Side-chain substitutions in a minibinder directed at a Bacteroidales ATPase

The target was an ATPase from Bacteroidales, possibly a single domain of it, with the sequence: MEVDFVVTDDDGYTSYYQVAWTTMQPETLERELASLRAIKDSNPKYLLTTDIDLNPVYDGIRKLNVADWLLQGNDR

The starting design was a 73-residue minibinder: MIEMTEKDLKEARKILSESSSEDLREAFELIRELKEKNPDLARKYGKLIIKGFITGEPDELREILKEVREELQ

Folding the sequences together gives this model.
Amino acid sequence: MEVDFVVTDDDGYTSYYQVAWTTMQPETLERELASLRAIKDSNPKYLLTTDIDLNPVYDGIRKLNVADWLLQGNDR
Amino acid sequence: MIEMTEKDLKEARKILSESSSEDLREAFELIRELKEKNPDLARKYGKLIIKGFITGEPDELREILKEVREELQ
């Protein structure tokens, strides 16, 4: 089980990103979250999809719209 | 799993910015069209296209989009 991306900043802090086209189906959402939940550290974890929603948080995992994230519309 | 630095990510976003958001929109519209024909392939290629934009790999994106267009005829 592994996430799609691991990003490390200059200070050595790590963030994790899982990518899916959509997670509107519950089974898909649970599968994508499982990869992030398997990482048992306190580093930030993000789920990036094309979904347009209120950016919910699942057990500390922040769901973001990937187009907004790519175009720097959201917090980074 | 792809390992990136924050510097790599900033560079990829700069590349996307220079090519405009129109390329992102056009790529996503192709995936929406593929979804009508083959939803499983659309999910596969949709994920690959998103990852290609994140890594800033224009040759990889071009190849993926070529495959999507071939599926659409």

All structures were modeled, and every effect on binding is a prediction drawn from them rather than a measurement.

The first trial introduced T55Q in the binder's third helix, where threonine rested against target F5. The variant was predicted to bind more tightly and became the parent sequence. Glutamine kept the F5 contact, and binder L9 gained one with target V7. The longer side chain may have let the surfaces settle together differently.

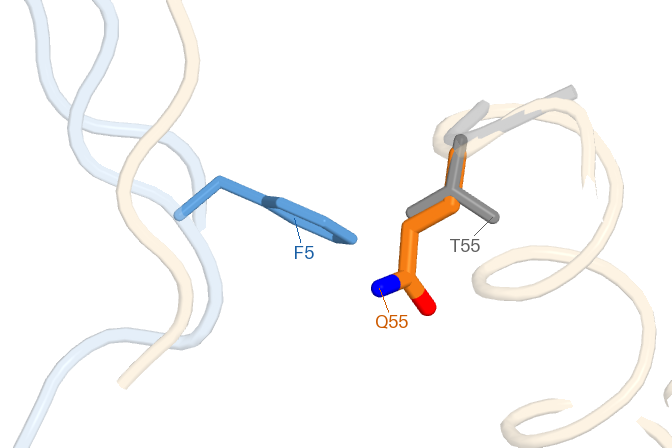
T55Q beside target F5, with the old side chain in gray, the new one in orange and target residues in blue. Here and below, any dashes link polar atoms that lie close in one sampled model; the description keeps to bonds found in a majority of the models.

In the second trial, L16W replaced a first-helix leucine that lay against target L70 and L71. The calculation disfavored it, and the parent sequence was retained. Tryptophan only grazed L71, suggesting that its broad, rigid ring fitted this aliphatic patch less readily.

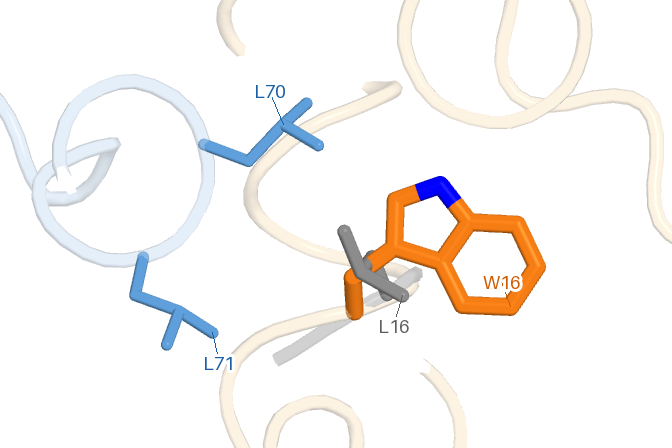
L16W with target L70 and L71.

The third trial combined L16W with I54V, shortening a third-helix isoleucine that contacted target F5 and W69. The pair was predicted to be tolerated, with little net change, and was not adopted. Binder W16 brushed target L70, while V54 kept both partners. Elsewhere, binder M1 reached target V3, binder A27 reached target W21, and binder K47 formed a salt bridge with target E32, whereas binder L24 and F28 lost target L71 and V66, respectively. These rearrangements may have offset the cost of tryptophan.

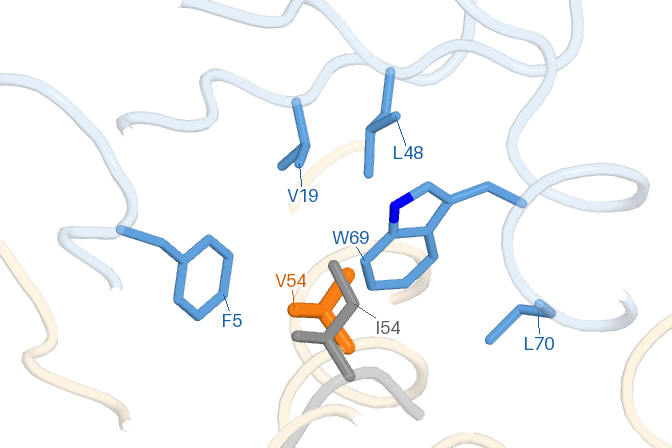
I54V among target F5, V19, L48, W69 and L70.

The fourth trial made M1S at the binder's N-terminus, where methionine lay on target V6 and hydrogen-bonded through its backbone to target E2. This substitution was favored by the calculation and carried forward. Serine preserved the E2 bond and exchanged the V6 contact for a hydrogen bond to the backbone of target V3, plausibly securing the end of the binder's strand.

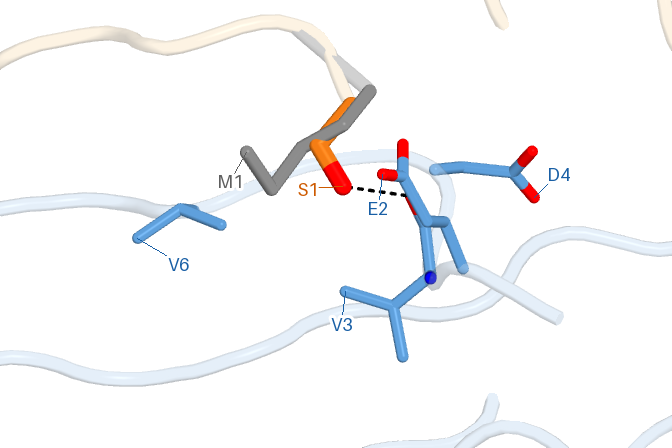
M1S near target E2, V3, D4 and V6.

The fifth trial paired T5L, at a strand position lightly touching target V7 and T8, with I31S, at a second-helix position set against target W21. The combination was predicted to be severely damaging and was discarded. No reliable binding arrangement emerged. Removing nonpolar cover from the tryptophan was one possible cause, but the two substitutions were not separated.

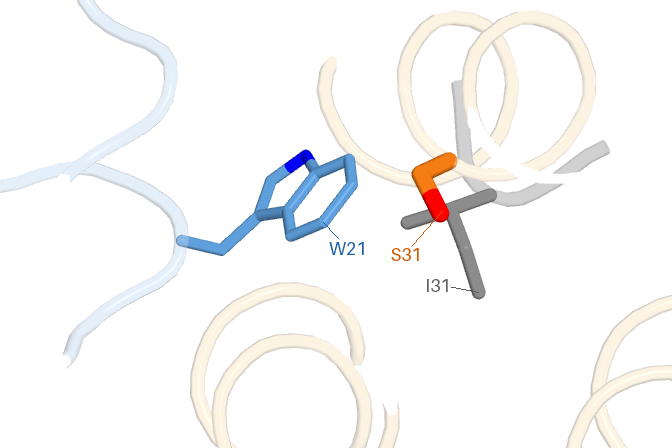
I31S beside target W21.

In the sixth trial, K47V replaced a third-helix lysine that formed a salt bridge with target D4 and both lay against target V19 and hydrogen-bonded to its backbone. The variant was predicted to bind far more weakly, so lysine stayed. The binder could not be placed with confidence, probably because a short, uncharged valine could supply neither polar interaction.

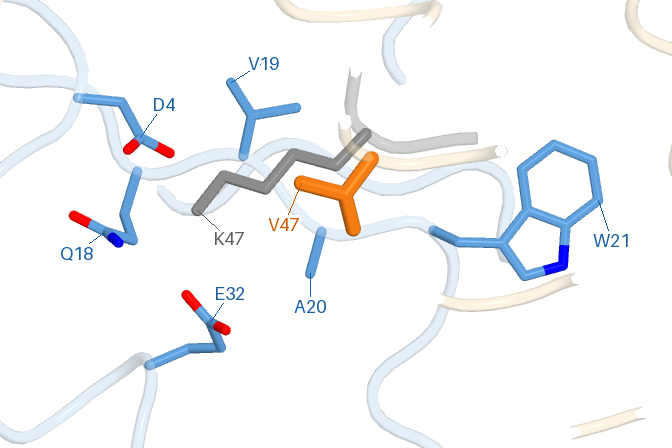
K47V with target D4, V19, W21 and E32 among its neighbors.

The seventh trial applied I54V alone, at the binder isoleucine contacting target F5 and W69. The calculation strongly disfavored it, and it was dropped. The bound arrangement became uncertain. Losing a methyl group may have loosened the fit against the aromatic rings, although its tolerance alongside L16W in an earlier parent sequence suggested that the cost depended on context.

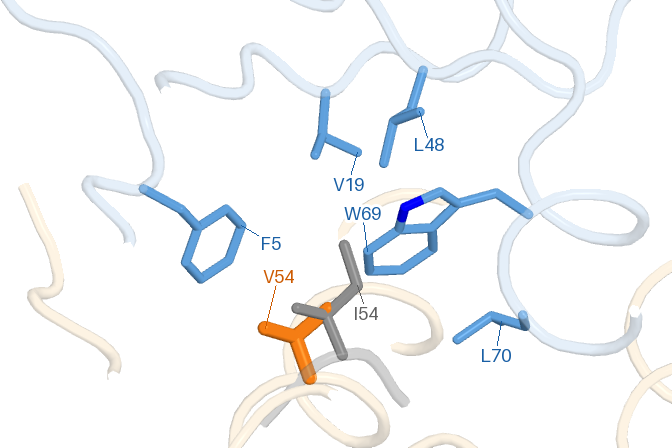
I54V and the surrounding target residues, including F5 and W69.

The eighth trial placed E3P in the binder's strand, where glutamate made only glancing contact with target V6. Much weaker binding was predicted, and the parent sequence stood. Proline grazed V6 similarly, and binder R13 gained a contact with target L70, so the contacts did not explain the result. Proline lacks an amide hydrogen and restricts the backbone, which may have strained the pairing of neighboring binder I2 and M4 with the target's strand.

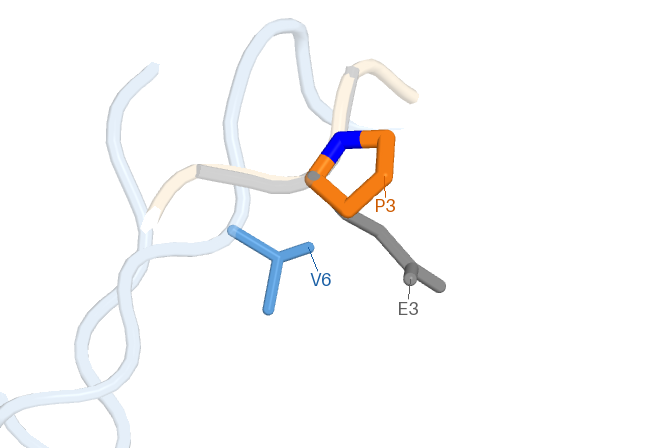
E3P opposite target V6.

The ninth trial, K47L, returned to the binder lysine that engaged target D4 and V19. This substitution was predicted to be highly damaging and was rejected. The model gave no dependable placement. Since leucine offered more nonpolar reach than valine and also fared badly, the missing feature was probably lysine's charged, hydrogen-bonding amino group.

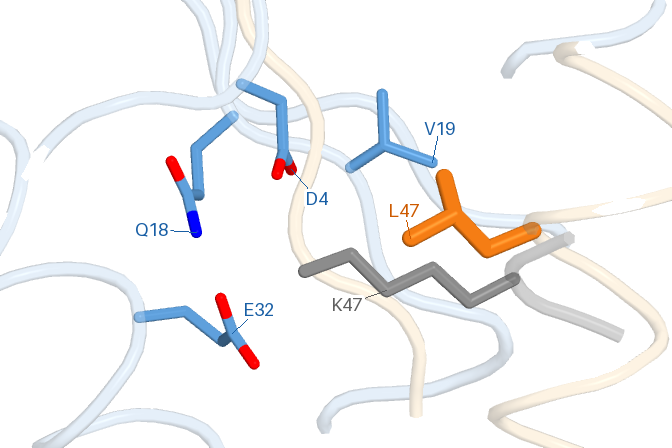
K47L laid onto the parent's pose, with target D4, Q18, V19 and E32.

In the tenth trial, R13N altered a first-helix arginine that lay along target W69 and G73 and hydrogen-bonded to the W69 backbone. The variant was heavily disfavored by the calculation and set aside. Its position on the target was unresolved. Asparagine can donate hydrogen bonds, but was probably too short to reach that backbone while also covering the tryptophan.

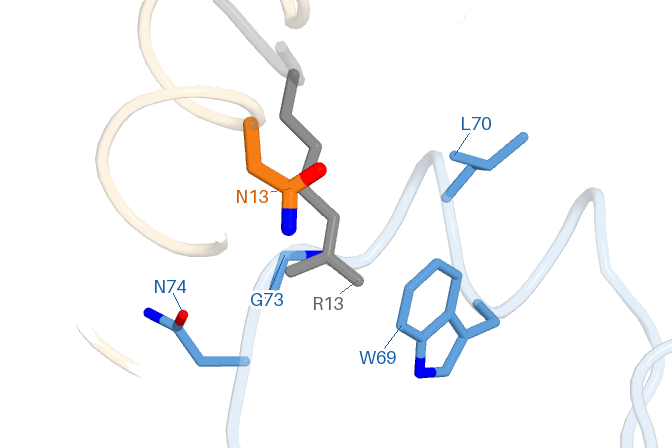
R13N superimposed on the parent's pose, with target W69, L70, G73 and N74.

The eleventh trial made S1H, replacing the terminal serine that hydrogen-bonded to target E2 and V3. The binder was predicted to bind much more weakly, and serine was kept. Histidine retained the backbone bond to E2 and, like the original methionine, rested on target V6 without bonding to V3. The position appeared to suit a small hydrogen-bonding group better than a bulky one.

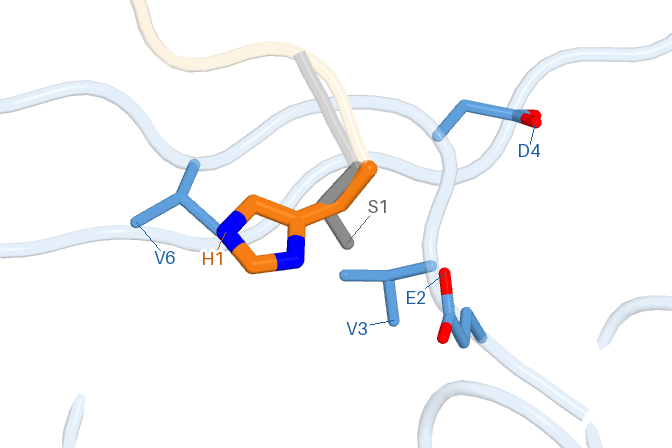
S1H alongside target E2, V3, D4 and V6.

The twelfth trial introduced L24V in the second helix, where leucine nestled against target A67, L70 and L71. The calculation disfavored this by a wide margin, leaving the parent sequence unchanged. Valine made no persistent contact with the target, most likely because its shorter side chain could not span the gap between the helices.

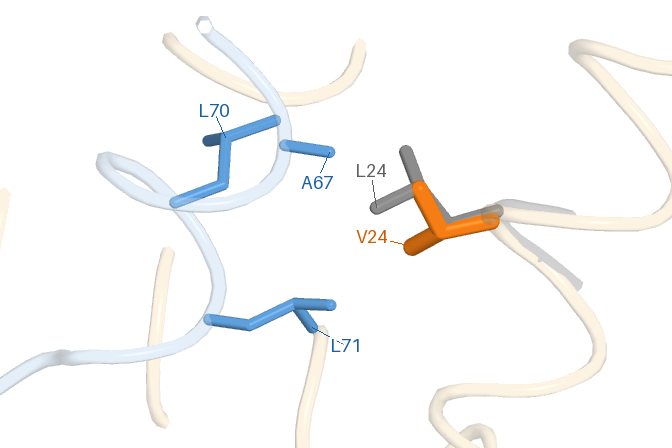
L24V facing target A67, L70 and L71.

In the thirteenth trial, M4T changed a strand residue that contacted target F5 and shared backbone hydrogen bonds with target V6 and T8. It was predicted to be very damaging and was not retained. No convincing complex was obtained. Threonine generally suits strands, so the likelier problem was the loss of methionine's long, flexible side chain against F5.

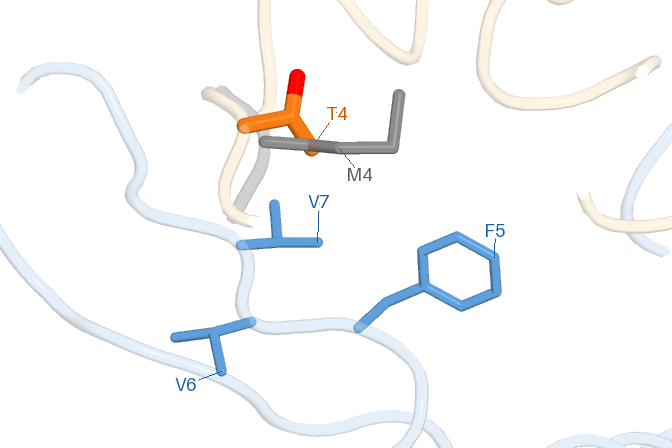
M4T with target F5, V6 and V7.

The fourteenth trial combined I31M, at the binder's contact with target W21, and I54V, at its contact with target F5 and W69. Far weaker binding was predicted, and neither was kept. Both new residues held those partners, but binder L16 and S21 lost target L71, and binder L24 lost target A67. Binder R43 also approached the like-charged target R31. These shifts apparently outweighed a new contact between binder R13 and target L70 and a salt bridge between binder K47 and target E32. I54V had been strongly disfavored alone in this parent sequence and could have accounted for the result.

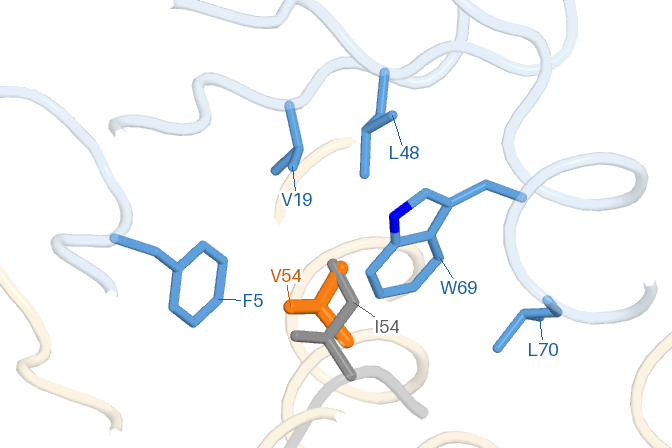
I54V, one of the paired substitutions, with target F5, V19 and W69.

The fifteenth trial joined S17R, at a first-helix serine with no stable target contact, to R43E, at a third-helix arginine that skimmed target W21. The variant was predicted to bind more tightly and became the parent sequence. Binder R17 lay against target L71, while binder E43 lightly touched target W21, T22 and T28. Binder R13 and K51 also gained packing against target L70 and D4, respectively. Arginine's long aliphatic stem may have extended the cover over the target's leucines, though neither substitution could be credited individually.

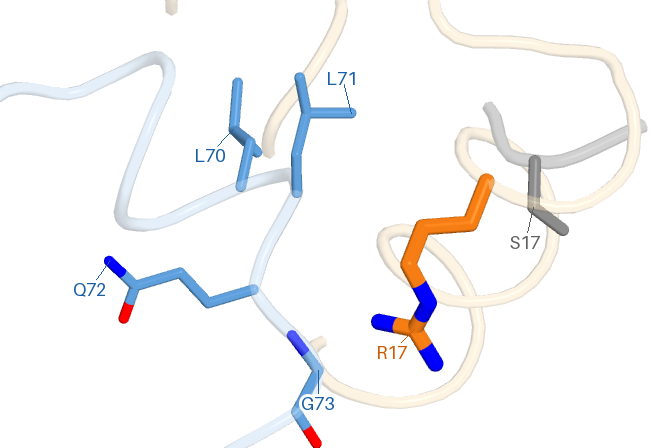
S17R near target L70, L71, Q72 and G73.

The sixteenth trial coupled I31M, facing target W21, with I50V, at a third-helix isoleucine contacting target V19, W21 and V66. The pair was disfavored by the calculation and dropped. Both positions kept their partners, but binder R13 lost its packing against target W69, and binder L24 lost target A67 and L71. Binder K47 gained packing against target D4, and binder E43 hydrogen-bonded to target T28 while nearing the like-charged target E32. The binder may have shifted away from the leucine-bearing target helix, through either substitution or both.

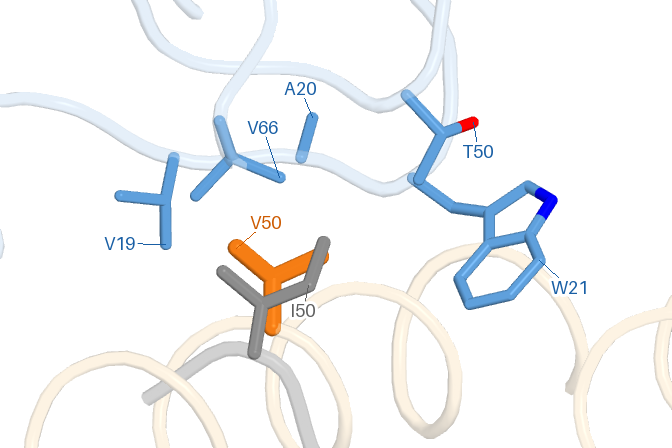
I50V among target V19, A20, W21, T50 and V66.

In the seventeenth trial, P39Q replaced a third-helix proline that had no lasting contact with the target. The change was predicted to be strongly damaging, so proline remained. Glutamine just reached target Q25, and binder L24 lost target A67. These small differences hardly explained so large an effect; proline may instead have helped set the start of the helix.

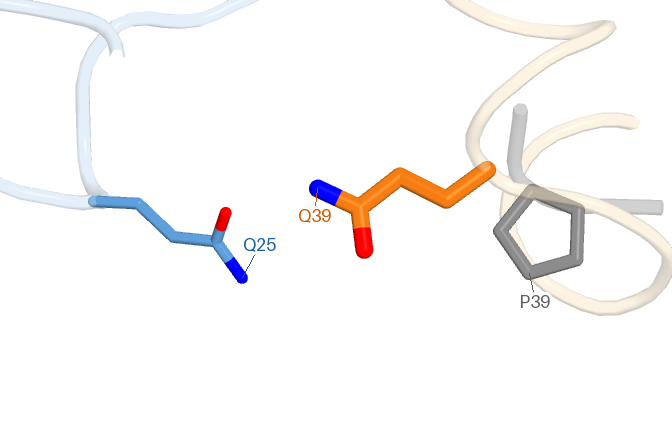
P39Q beside target Q25.

The eighteenth trial made E6M in the first helix, where glutamate shared a backbone hydrogen bond with target T8 and lay against the like-charged target D9. The substitution was predicted to be tolerated without clear benefit, and the parent sequence was kept. Methionine preserved the T8 bond and D9 contact, removed the charge opposition and added a contact with target V7. The backbone bond, common to both residues, probably mattered more than the side chain.

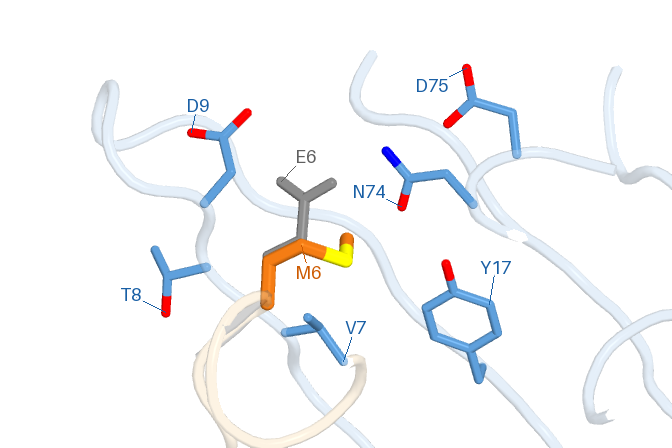
E6M with nearby target residues, including V7, T8 and D9.

The best design overall carried M1S, S17R, R43E and T55Q. It was predicted to bind far more tightly than the starting design, and its interface was modeled with confidence.

Its sequence was: SIEMTEKDLKEARKILRESSSEDLREAFELIRELKEKNPDLAEKYGKLIIKGFIQGEPDELREILKEVREELQ

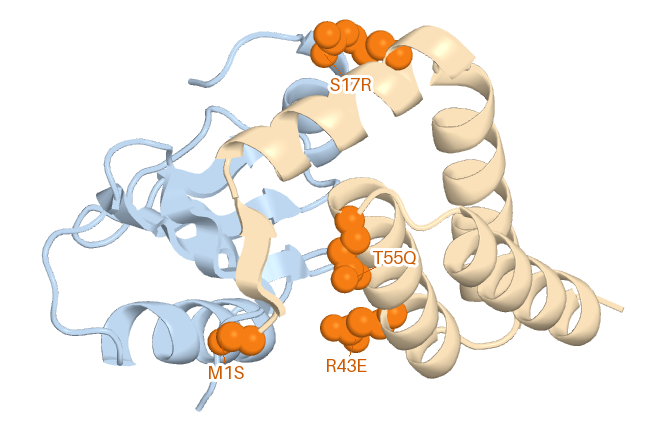
The final complex, with the target in pale blue, the binder in pale orange and the side chains that differ from the start as orange spheres.

Taken together, the predictions favored a binder that paired with the target's strand from D4 to T8 through the backbones of binder I2, M4 and E6. They preferred a small hydrogen-bonding serine at binder position 1 and a long nonpolar methionine at position 4, and they disfavored proline at position 3. Beside this strand, binder K47 and K51 supplied positive charge to target D4, and neither nonpolar replacement of K47 was tolerated.

The predictions also favored closely fitted nonpolar cover over the rest of the site. Binder F28, I31 and I50 surrounded target W21, binder I54 bridged target F5 and W69, and glutamine was preferred to threonine at binder position 55 beside F5. Along the target helix bearing W69, L70 and L71, the favored binder residues were leucines at positions 16 and 24 and a long, hydrogen-bonding arginine at position 13, with R17 advantageous in combination with E43. The changes to avoid, by these calculations, were shortening the side chains at binder positions 4, 13 and 24, introducing valine at 54 or tryptophan at 16 on its own, and exchanging P39 for glutamine, even though that proline lay outside the interface.